The target is a SAM-dependent methyltransferase from Rhodococcus, an enzyme of the family that transfers methyl groups from S-adenosylmethionine; the sequence used may be one domain of it: MDAHEWDLRYREEVPAPGSAPDPDVVEFVTALPAGRALDLGCGAGRHALWLALHAWQVHAVDFSTSALAAAVRAASPLPRATRDRLTWVDADVTTVEYRPEYDLVLVCDLHLLPESRRGLLRRAAGALRPGGTLIARTETIREEETGTHGSPCTPEELADDVRDLVTIVASRPASVETPAGIAGTGPHQPRAGALLVAFRRSVGS

The binder is a minibinder of 74 residues, and the starting design reads: SPAVVPSVFVLSESEDGPKVYKVEILSDGRANIYEVDEDGDDDDDELVATVPPTYEDGNMFFSYDDEDFKVNIN

Here is the predicted structure of the unmutated complex.
């Protein structure tokens, strides 16, 4: 699936502005002092907007021009100070080089082949300053929304991608959230993805 | 491998309401400014200016329509 196909699909499914962030992200980020955040694959910005409202300086990167346009418009009613904490970057998250300067890196809801996922997670870990936190979450799979089924990434597979670079805080099934922006969800239950929370080891640790 | 940040999306607050622009940074340091269509379809983005950068306090800006777009990619 190329970026154009993701872009078209994303536009049809984009919820109203102000969609809630993942509960796992809220849980772990709330314990952190605000700093610089990198949101890789930010989509329409549900995490980036929440982070900016909580004083984070956010670089939000996505390949989808439609998702970024929606994200920027969703930010328009926010205070100027909040919007100034957001930078929306149109780039392929798998090829951009990141300096090791972020306190937080998010990699949420990306659907990538295992080799590409491993490469991205290792780049994401490399973007952290010492002591910075990585949160990665594979996509929640809804059977009616995917045309191709493969085995979901396990928490151990996700952790194995970066285990030599980070200290793992959590490696478990991701929390399943009730879709706040999707009315009339039927009896279908989404399958949880994998969650990884880790930090980059400090010098001398 | 080289760092690449081809475009940044920004919001303009004008009297006609908020507008979304795409700032495409060129290899010579100038930027193409595109007005982004309401639905985000890139086929309808309109090039409205090509402008040089300005710098203030280590920040890079591109000016269009009496607004300065800050592009912080570091």
């Amino acid at each position: 699936m190329d970026a154009h196909e993701w872009d078209l699909r994303y536009r049809e499914e984009v919820p109203a502005p102000g969609s809630a962030p993942d509960p796992d992200v809220v849980e772990f980020v709330t314990a952190l002092p605000a700093g610089r955040a990198l949101d890789l694959g930010c989509g329409a910005g549900r995490h980036a907007l929440w982070l900016a409202l909580h004083a984070w300086q956010v670089h939000a990167v996505d390949f989808s021009t439609s998702a970024l346009a929606a994200a920027v418009r969703a930010a328009s009613p926010l205070p100027r100070a909040t919007r100034d904490r957001l930078t929306w970057v149109d780039a392929d998250v798998t090829t951009v080089e990141y300096r090791p300067e972020y306190d937080l890196v998010l990699v949420c809801d990306l659907h990538l082949l295992p080799e590409s996922r491993r490469g991205l997670l290792r780049r994401a870990a490399g973007a952290l300053r010492p002591g910075g936190t990585l949160i990665a979450r594979t996509e929640t799979i809804r059977e009616e929304e995917t045309g191709t089924h493969g085995s979901p990434c396990t928490p151990e597979e996700l952790a194995d991608d970066v285990r030599d670079l980070v200290t793992i805080v959590a490696s478990r099934p991701a929390s399943v959230e009730t879709p706040a922006g999707i009315a009339g969800t039927g009896p279908h239950q989404p399958r949880a993805g994998a969650l990884l929370v880790a930090f980059r080891r400090s010098v001398g640790s | 491998s080289p760092a690449v940040v081809p475009s940044v999306f920004v919001l303009s607050e004008s009297e006609d309401g908020p507008k979304v622009y795409k700032v495409e940074i060129l290899s010579d340091g100038r930027a193409n400014i595109y007005e982004v269509d309401e639905d985000g379809d890139d086929d309808d983005d309109e090039l409205v200016a090509t402008v040089p950068p300005t710098y203030e306090d280590g920040n890079m800006f591109f000016s269009y329509d009496d607004e300065d777009f800050k592009v912080n990619i570091n």

Every structure described here is a model, and every statement about binding rests on computed interface scores, not on experiment.

In the starting model, the binder lays its first strand along an exposed strand of the target. The backbones of binder Ser7 and Phe9 hydrogen-bond with the backbones of target Asp90 and Trp88. Around this pairing, binder Pro6 rests on target Ala91, Val8 on Thr87, and Phe9 on Thr65, Leu68, Ala69 and Asp90. Further along, binder Leu11 and Val20 cover the target helix that carries Val72, Arg73 and Ser76, with Pro18 also against Ser76. Binder Glu13 forms a salt bridge with target Arg83, and the backbones of binder Asp37 and Glu38 hydrogen-bond to Arg73. At the other end of the chain, the backbone of binder Asn72 hydrogen-bonds to target His59 and Thr87, and that of Asn74 to Arg36.

The first step is E13Q, in the loop after strand 1. Glu13 of the binder holds a salt bridge with target Arg83, and the change keeps the side chain's size while removing its charge. Computed for E13Q is essentially unaltered binding to the target, so the starting design remains the current lead. In the model, Gln13 gives up Arg83 and hydrogen-bonds instead to the backbone of target Ser76. The new hydrogen bond probably makes up for the lost charge pairing.

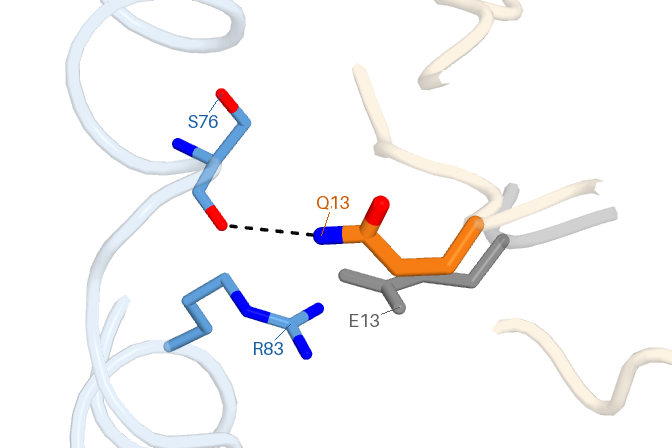
E13Q in close-up, with the old side chain in gray, the new one in orange and target residues Ser76 and Arg83 in blue. Throughout, dashed lines are the polar contacts of just the one model drawn; a bond that most other predictions lack is treated as absent in the text.

The second step is F9L, in the middle of strand 1. Phe9 lies against target Thr65, Leu68, Ala69 and Asp90, while its backbone pairs with Trp88. F9L likely makes the binder, relative to the current lead, a tighter binder, and it is carried forward. The modelled Leu9 keeps the backbone pairing and touches only Leu68 and Ala69. The side chain therefore gains by prediction while touching fewer residues; a plausible reading is that the smaller, purely aliphatic group suits these two nonpolar neighbors better than the bulky ring.

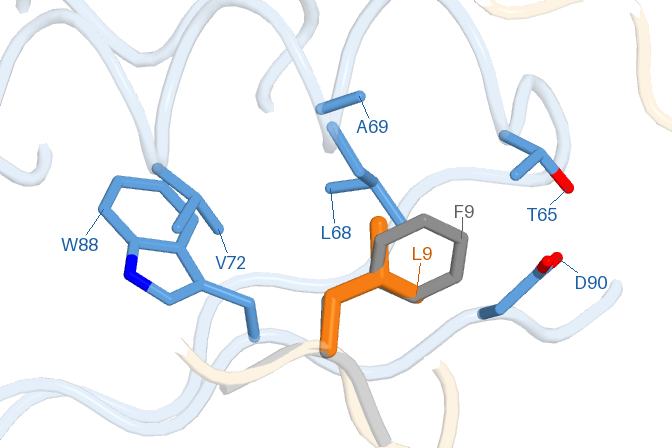
F9L in close-up, beside target residues Leu68, Ala69 and Trp88.

The third step makes two changes at the start of the same strand, P6M and S7T. In the current lead, Pro6 touches target Val89 and Ala91, and Ser7 pairs with Asp90 through its backbone alone. Binding after P6M and S7T is predicted to be stronger, and both changes enter the lead. Met6 now lies on Val89 and no longer reaches Ala91, whereas Thr7 keeps the backbone pairing and adds side-chain contact with Asp90. The extra contact from Thr7 may help, but the two changes arrive together and their shares cannot be separated here.

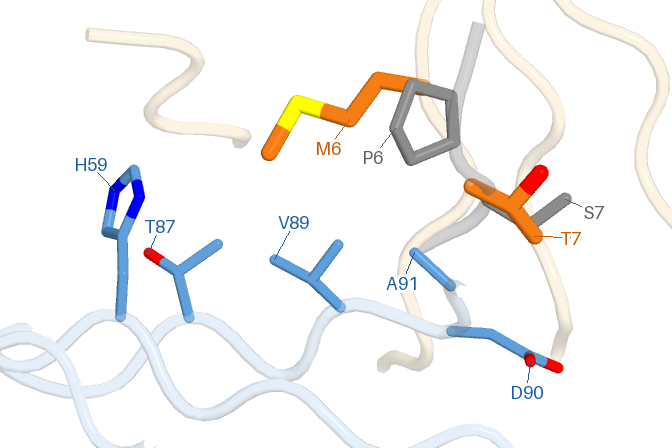
P6M and S7T in close-up, beside target residues Val89, Asp90 and Ala91.

The fourth step is V20I, on strand 2, where Val20 covers target Ala69, Val72 and Arg73. Introducing V20I into the binder is predicted to keep its affinity for the target about the same, and valine stays in the lead. Ile20 meets the same three residues, and binder Lys22 gains a modelled salt bridge with target Asp90. Valine probably fills this nonpolar site well enough already that one more carbon adds little.

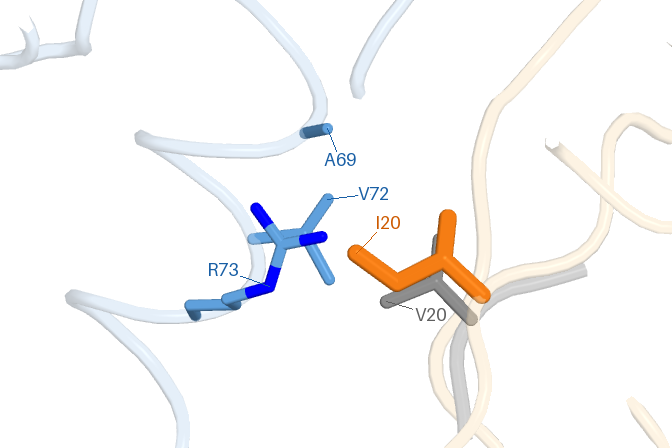
V20I in close-up, beside target residues Ala69, Val72 and Arg73.

The fifth step returns to position 9 with L9A, which trims the leucine lying on target Leu68 and Ala69. For L9A vs. the current lead, the prediction is equivalent binding, and Leu9 is retained. Ala9 loses the side-chain contacts but keeps the backbone pairing with Trp88, while binder Glu38 gains a salt bridge with target Arg73. That preserved pairing and the new salt bridge may together offset the lost contact.

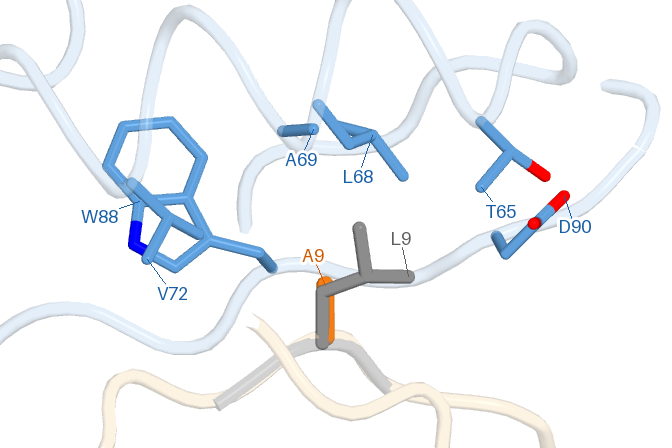
L9A in close-up, beside target residues Leu68, Ala69 and Trp88.

The sixth step is M6Q, which exchanges the methionine on target Val89 for a polar side chain of similar length. The predicted effect of M6Q is unfavorable for binding, and Met6 stays in the lead. Gln6 makes only slight contact with Val89. Since length hardly changes, the likely cause is polarity: an amide gains little from a valine surface.

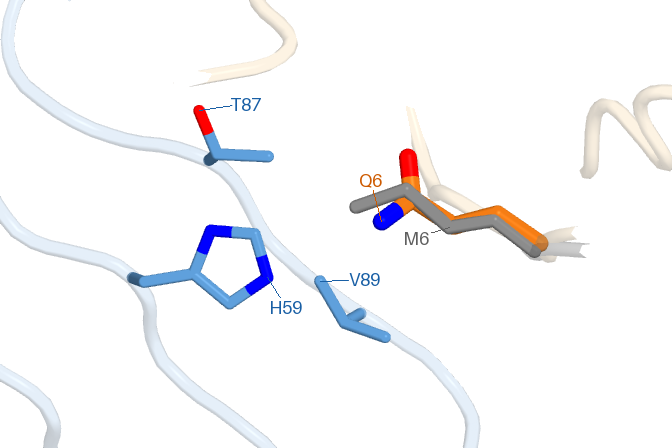
M6Q in close-up, beside target residues His59, Thr87 and Val89.

The seventh step combines M6S and L9S, placing small hydroxyl side chains where Met6 covers target Val89 and Leu9 covers Leu68 and Ala69. Computed for M6S with L9S is much weaker binding to the target, and neither change is kept. The model no longer settles on a dependable placement for the binder, so no new contacts can be read from it. Losing two nonpolar side chains from one strand is a reasonable explanation, though the pair does not show which loss matters more.

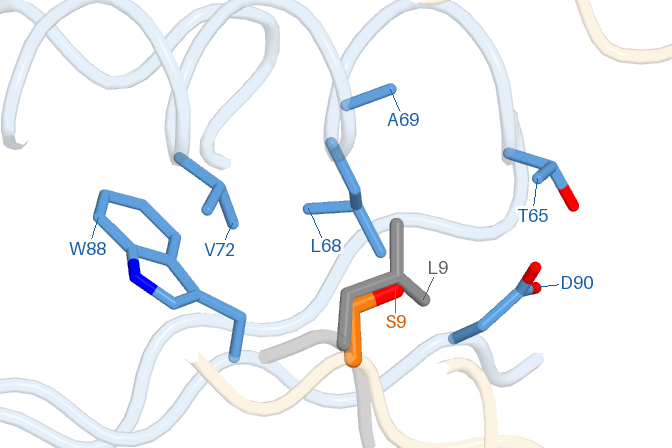
L9S, from the step that also carries M6S, in close-up beside target residues Leu68, Ala69 and Trp88.

The eighth step pairs D42E with N72A. Asp42, in a loop, hydrogen-bonds to target Thr65, and Asn72, on the last strand, hydrogen-bonds to His59 through its backbone. D42E with N72A likely makes the binder, relative to the current lead, a looser binder, and the lead is unchanged. Glu42 keeps its bond to Thr65 and adds contact there, but brings its negative charge near target Asp90. Ala72 loses the hydrogen bond and only grazes His59 and Thr87. Either the repulsion or the lost bond could be responsible, and this step does not tell them apart.

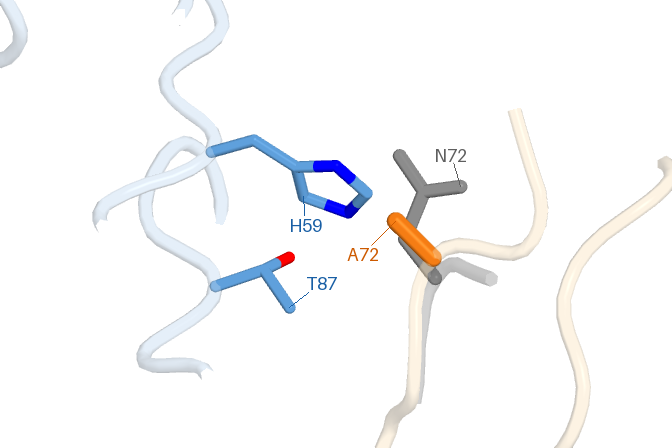
N72A, from the step that also carries D42E, in close-up beside target residues His59 and Thr87.

The ninth step changes position 72 alone, with N72T. The asparagine again starts with its backbone hydrogen bond to target His59. Binding after N72T is predicted to be far weaker, and Asn72 stays. Thr72 keeps only faint contact with His59 and Thr87, and the nearby backbone bond from binder Asn74 to target Arg36 disappears as well. The loss of both hydrogen bonds probably accounts for much of the drop.

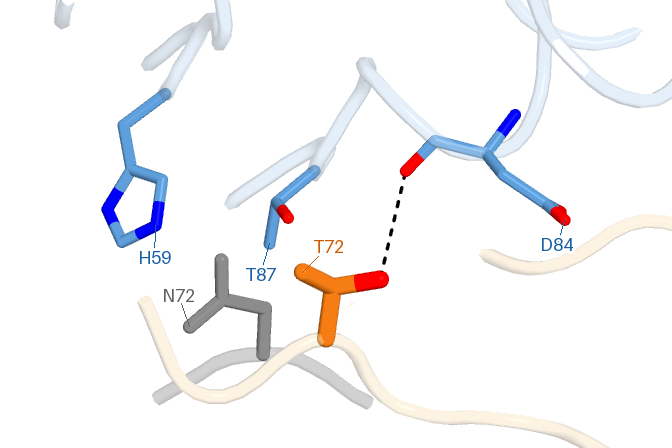
N72T in close-up, beside target residues His59, Asp84 and Thr87.

The tenth step is L9R, which puts a long, positively charged side chain where Leu9 lies on target Leu68 and Ala69. Introducing L9R into the binder is predicted to lower its affinity for the target severely, and leucine remains. No reliable placement emerges from the model. A charge set against this nonpolar patch is the likely problem.

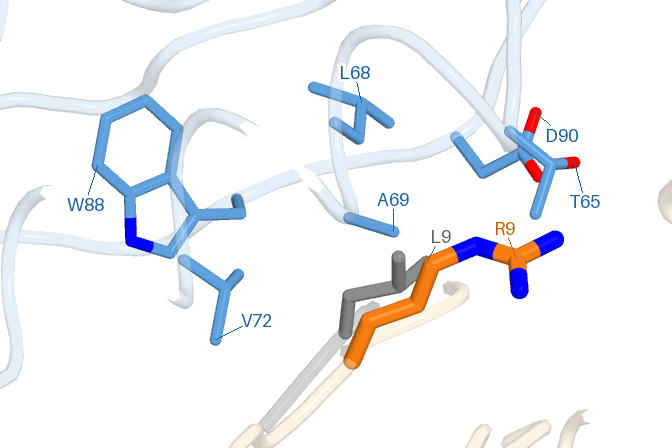
L9R laid onto the earlier design's pose, beside target residues Leu68, Ala69 and Asp90.

The eleventh step is I73S, near the end of the binder, where Ile73 has only marginal contact with target His59. For I73S vs. the current lead, the prediction is weaker binding, and the isoleucine is kept. Ser73 has the same marginal contact, so the listed contacts do not explain the result.

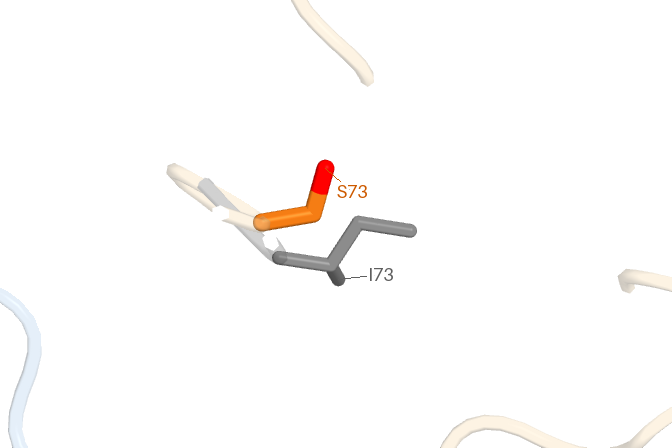
I73S in close-up, with no target residue near enough to be drawn.

The twelfth step is V20E, which places an acid where Val20 covers target Ala69, Val72 and Arg73. The predicted effect of V20E is strongly unfavorable for binding, and Val20 stays in the lead. The binder again has no trustworthy placement. Although Arg73 might offer a partner for the charge, the cost of setting an acid against Ala69 and Val72 probably outweighs it.

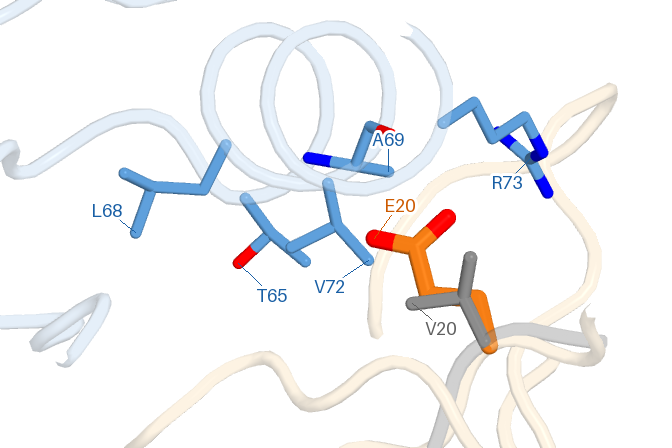
V20E laid onto the earlier design's pose, beside target residues Ala69, Val72 and Arg73.

The thirteenth step is D66G, in a loop where Asp66 has no lasting contact with the target. Computed for D66G is tighter binding to the target, and the change joins the lead. Gly66 has no lasting contact either, so the interface offers no explanation for the gain.

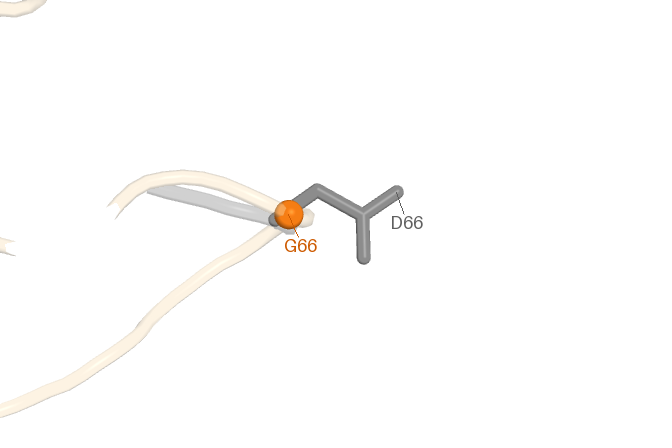
D66G in close-up, with no target residue near enough to be drawn.

The fourteenth step combines K22E and N74Y. Lys22, on strand 2, lies loosely near target Thr65 and Asp90, while the backbone of Asn74 hydrogen-bonds to Arg36. K22E with N74Y likely makes the binder, relative to the current lead, a far looser binder, and both are dropped. Glu22 sets a second negative charge near Asp90. Tyr74 gains contact with target Arg36, His59 and Tyr102 and a hydrogen bond to the backbone of Gln57, yet the model loses the Glu13 salt bridge with Arg83 and the Asn72 hydrogen bonds to His59 and Thr87. Those losses may outweigh the gains, but the blame cannot be divided between the two changes.

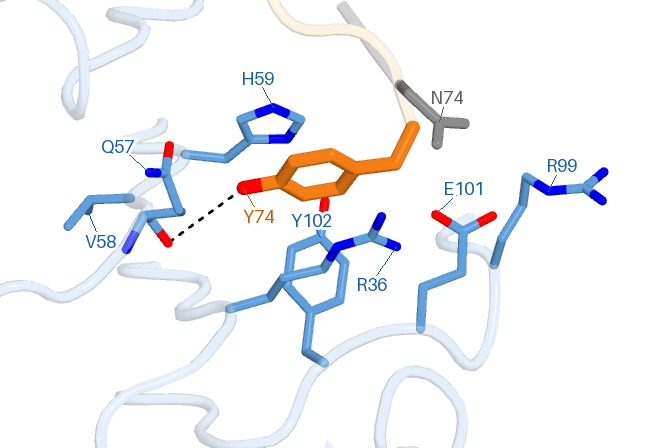
N74Y, from the step that also carries K22E, in close-up beside target residues Arg36, Gln57, His59 and Tyr102.

The fifteenth step is N74E, at the same terminal position. Binding after N74E is predicted to be about the same, and Asn74 is kept. Glu74 retains the backbone hydrogen bond to target Arg36, and binder Asp42 gains contact with Thr65. Because that bond comes from the backbone, it probably depends little on this exchange of side chain.

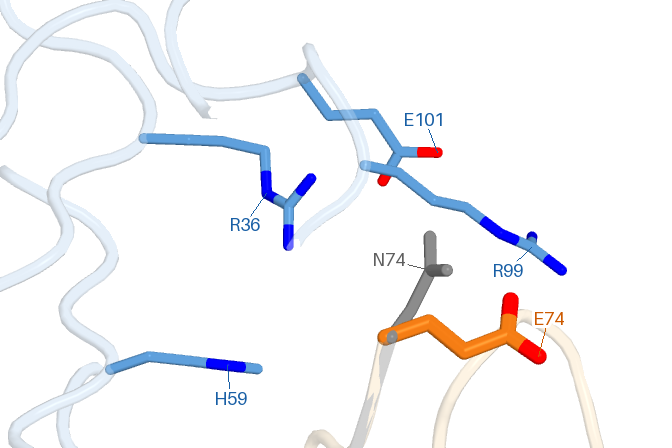
N74E in close-up, beside target residues Arg36, His59 and Glu101.

The best design overall is thus the lead from the thirteenth step, which carries P6M, S7T, F9L and D66G and is predicted to bind far better than the starting design: SPAVVMTVLVLSESEDGPKVYKVEILSDGRANIYEVDEDGDDDDDELVATVPPTYEDGNMFFSYDGEDFKVNIN

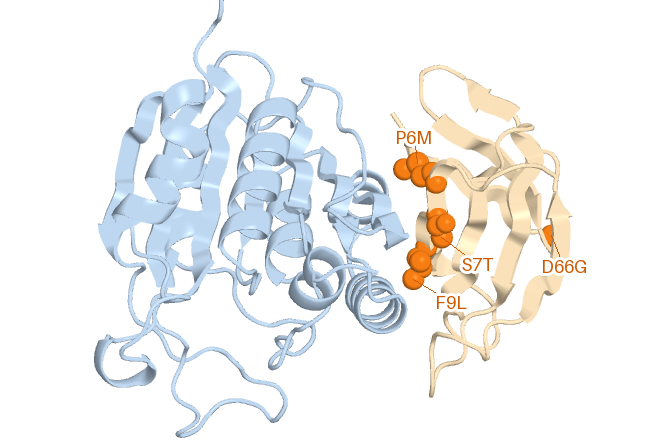
The whole modelled complex, with the target in pale blue, the binder in pale orange and the side chains that differ from the start as orange spheres.

Taken together, the predictions favor a binder whose first strand pairs with target Trp88 and Asp90 and turns nonpolar side chains toward the surface. Position 6 favors methionine over glutamine against Val89. Position 9 favors a modest aliphatic side chain over phenylalanine; alanine is tolerated, arginine is not, and serine fares badly alongside M6S. Position 20 accepts valine or isoleucine on Ala69, Val72 and Arg73, but not glutamate. At position 13, either a charge pairing with Arg83 or a polar link to Ser76 appears to serve.

Near the end of the chain, asparagine at position 72 is best kept, with its hydrogen bonds to His59 and Thr87: threonine alone is costly, and alanine does poorly in company with D42E. Position 74 tolerates glutamate, while tyrosine there is tested only alongside K22E. Additional acids close to Asp90 are best avoided as a precaution, since both examples come from paired changes. Finally, I73S and D66G are reminders that positions with little or no target contact can still shift the prediction, for reasons the contacts do not reveal.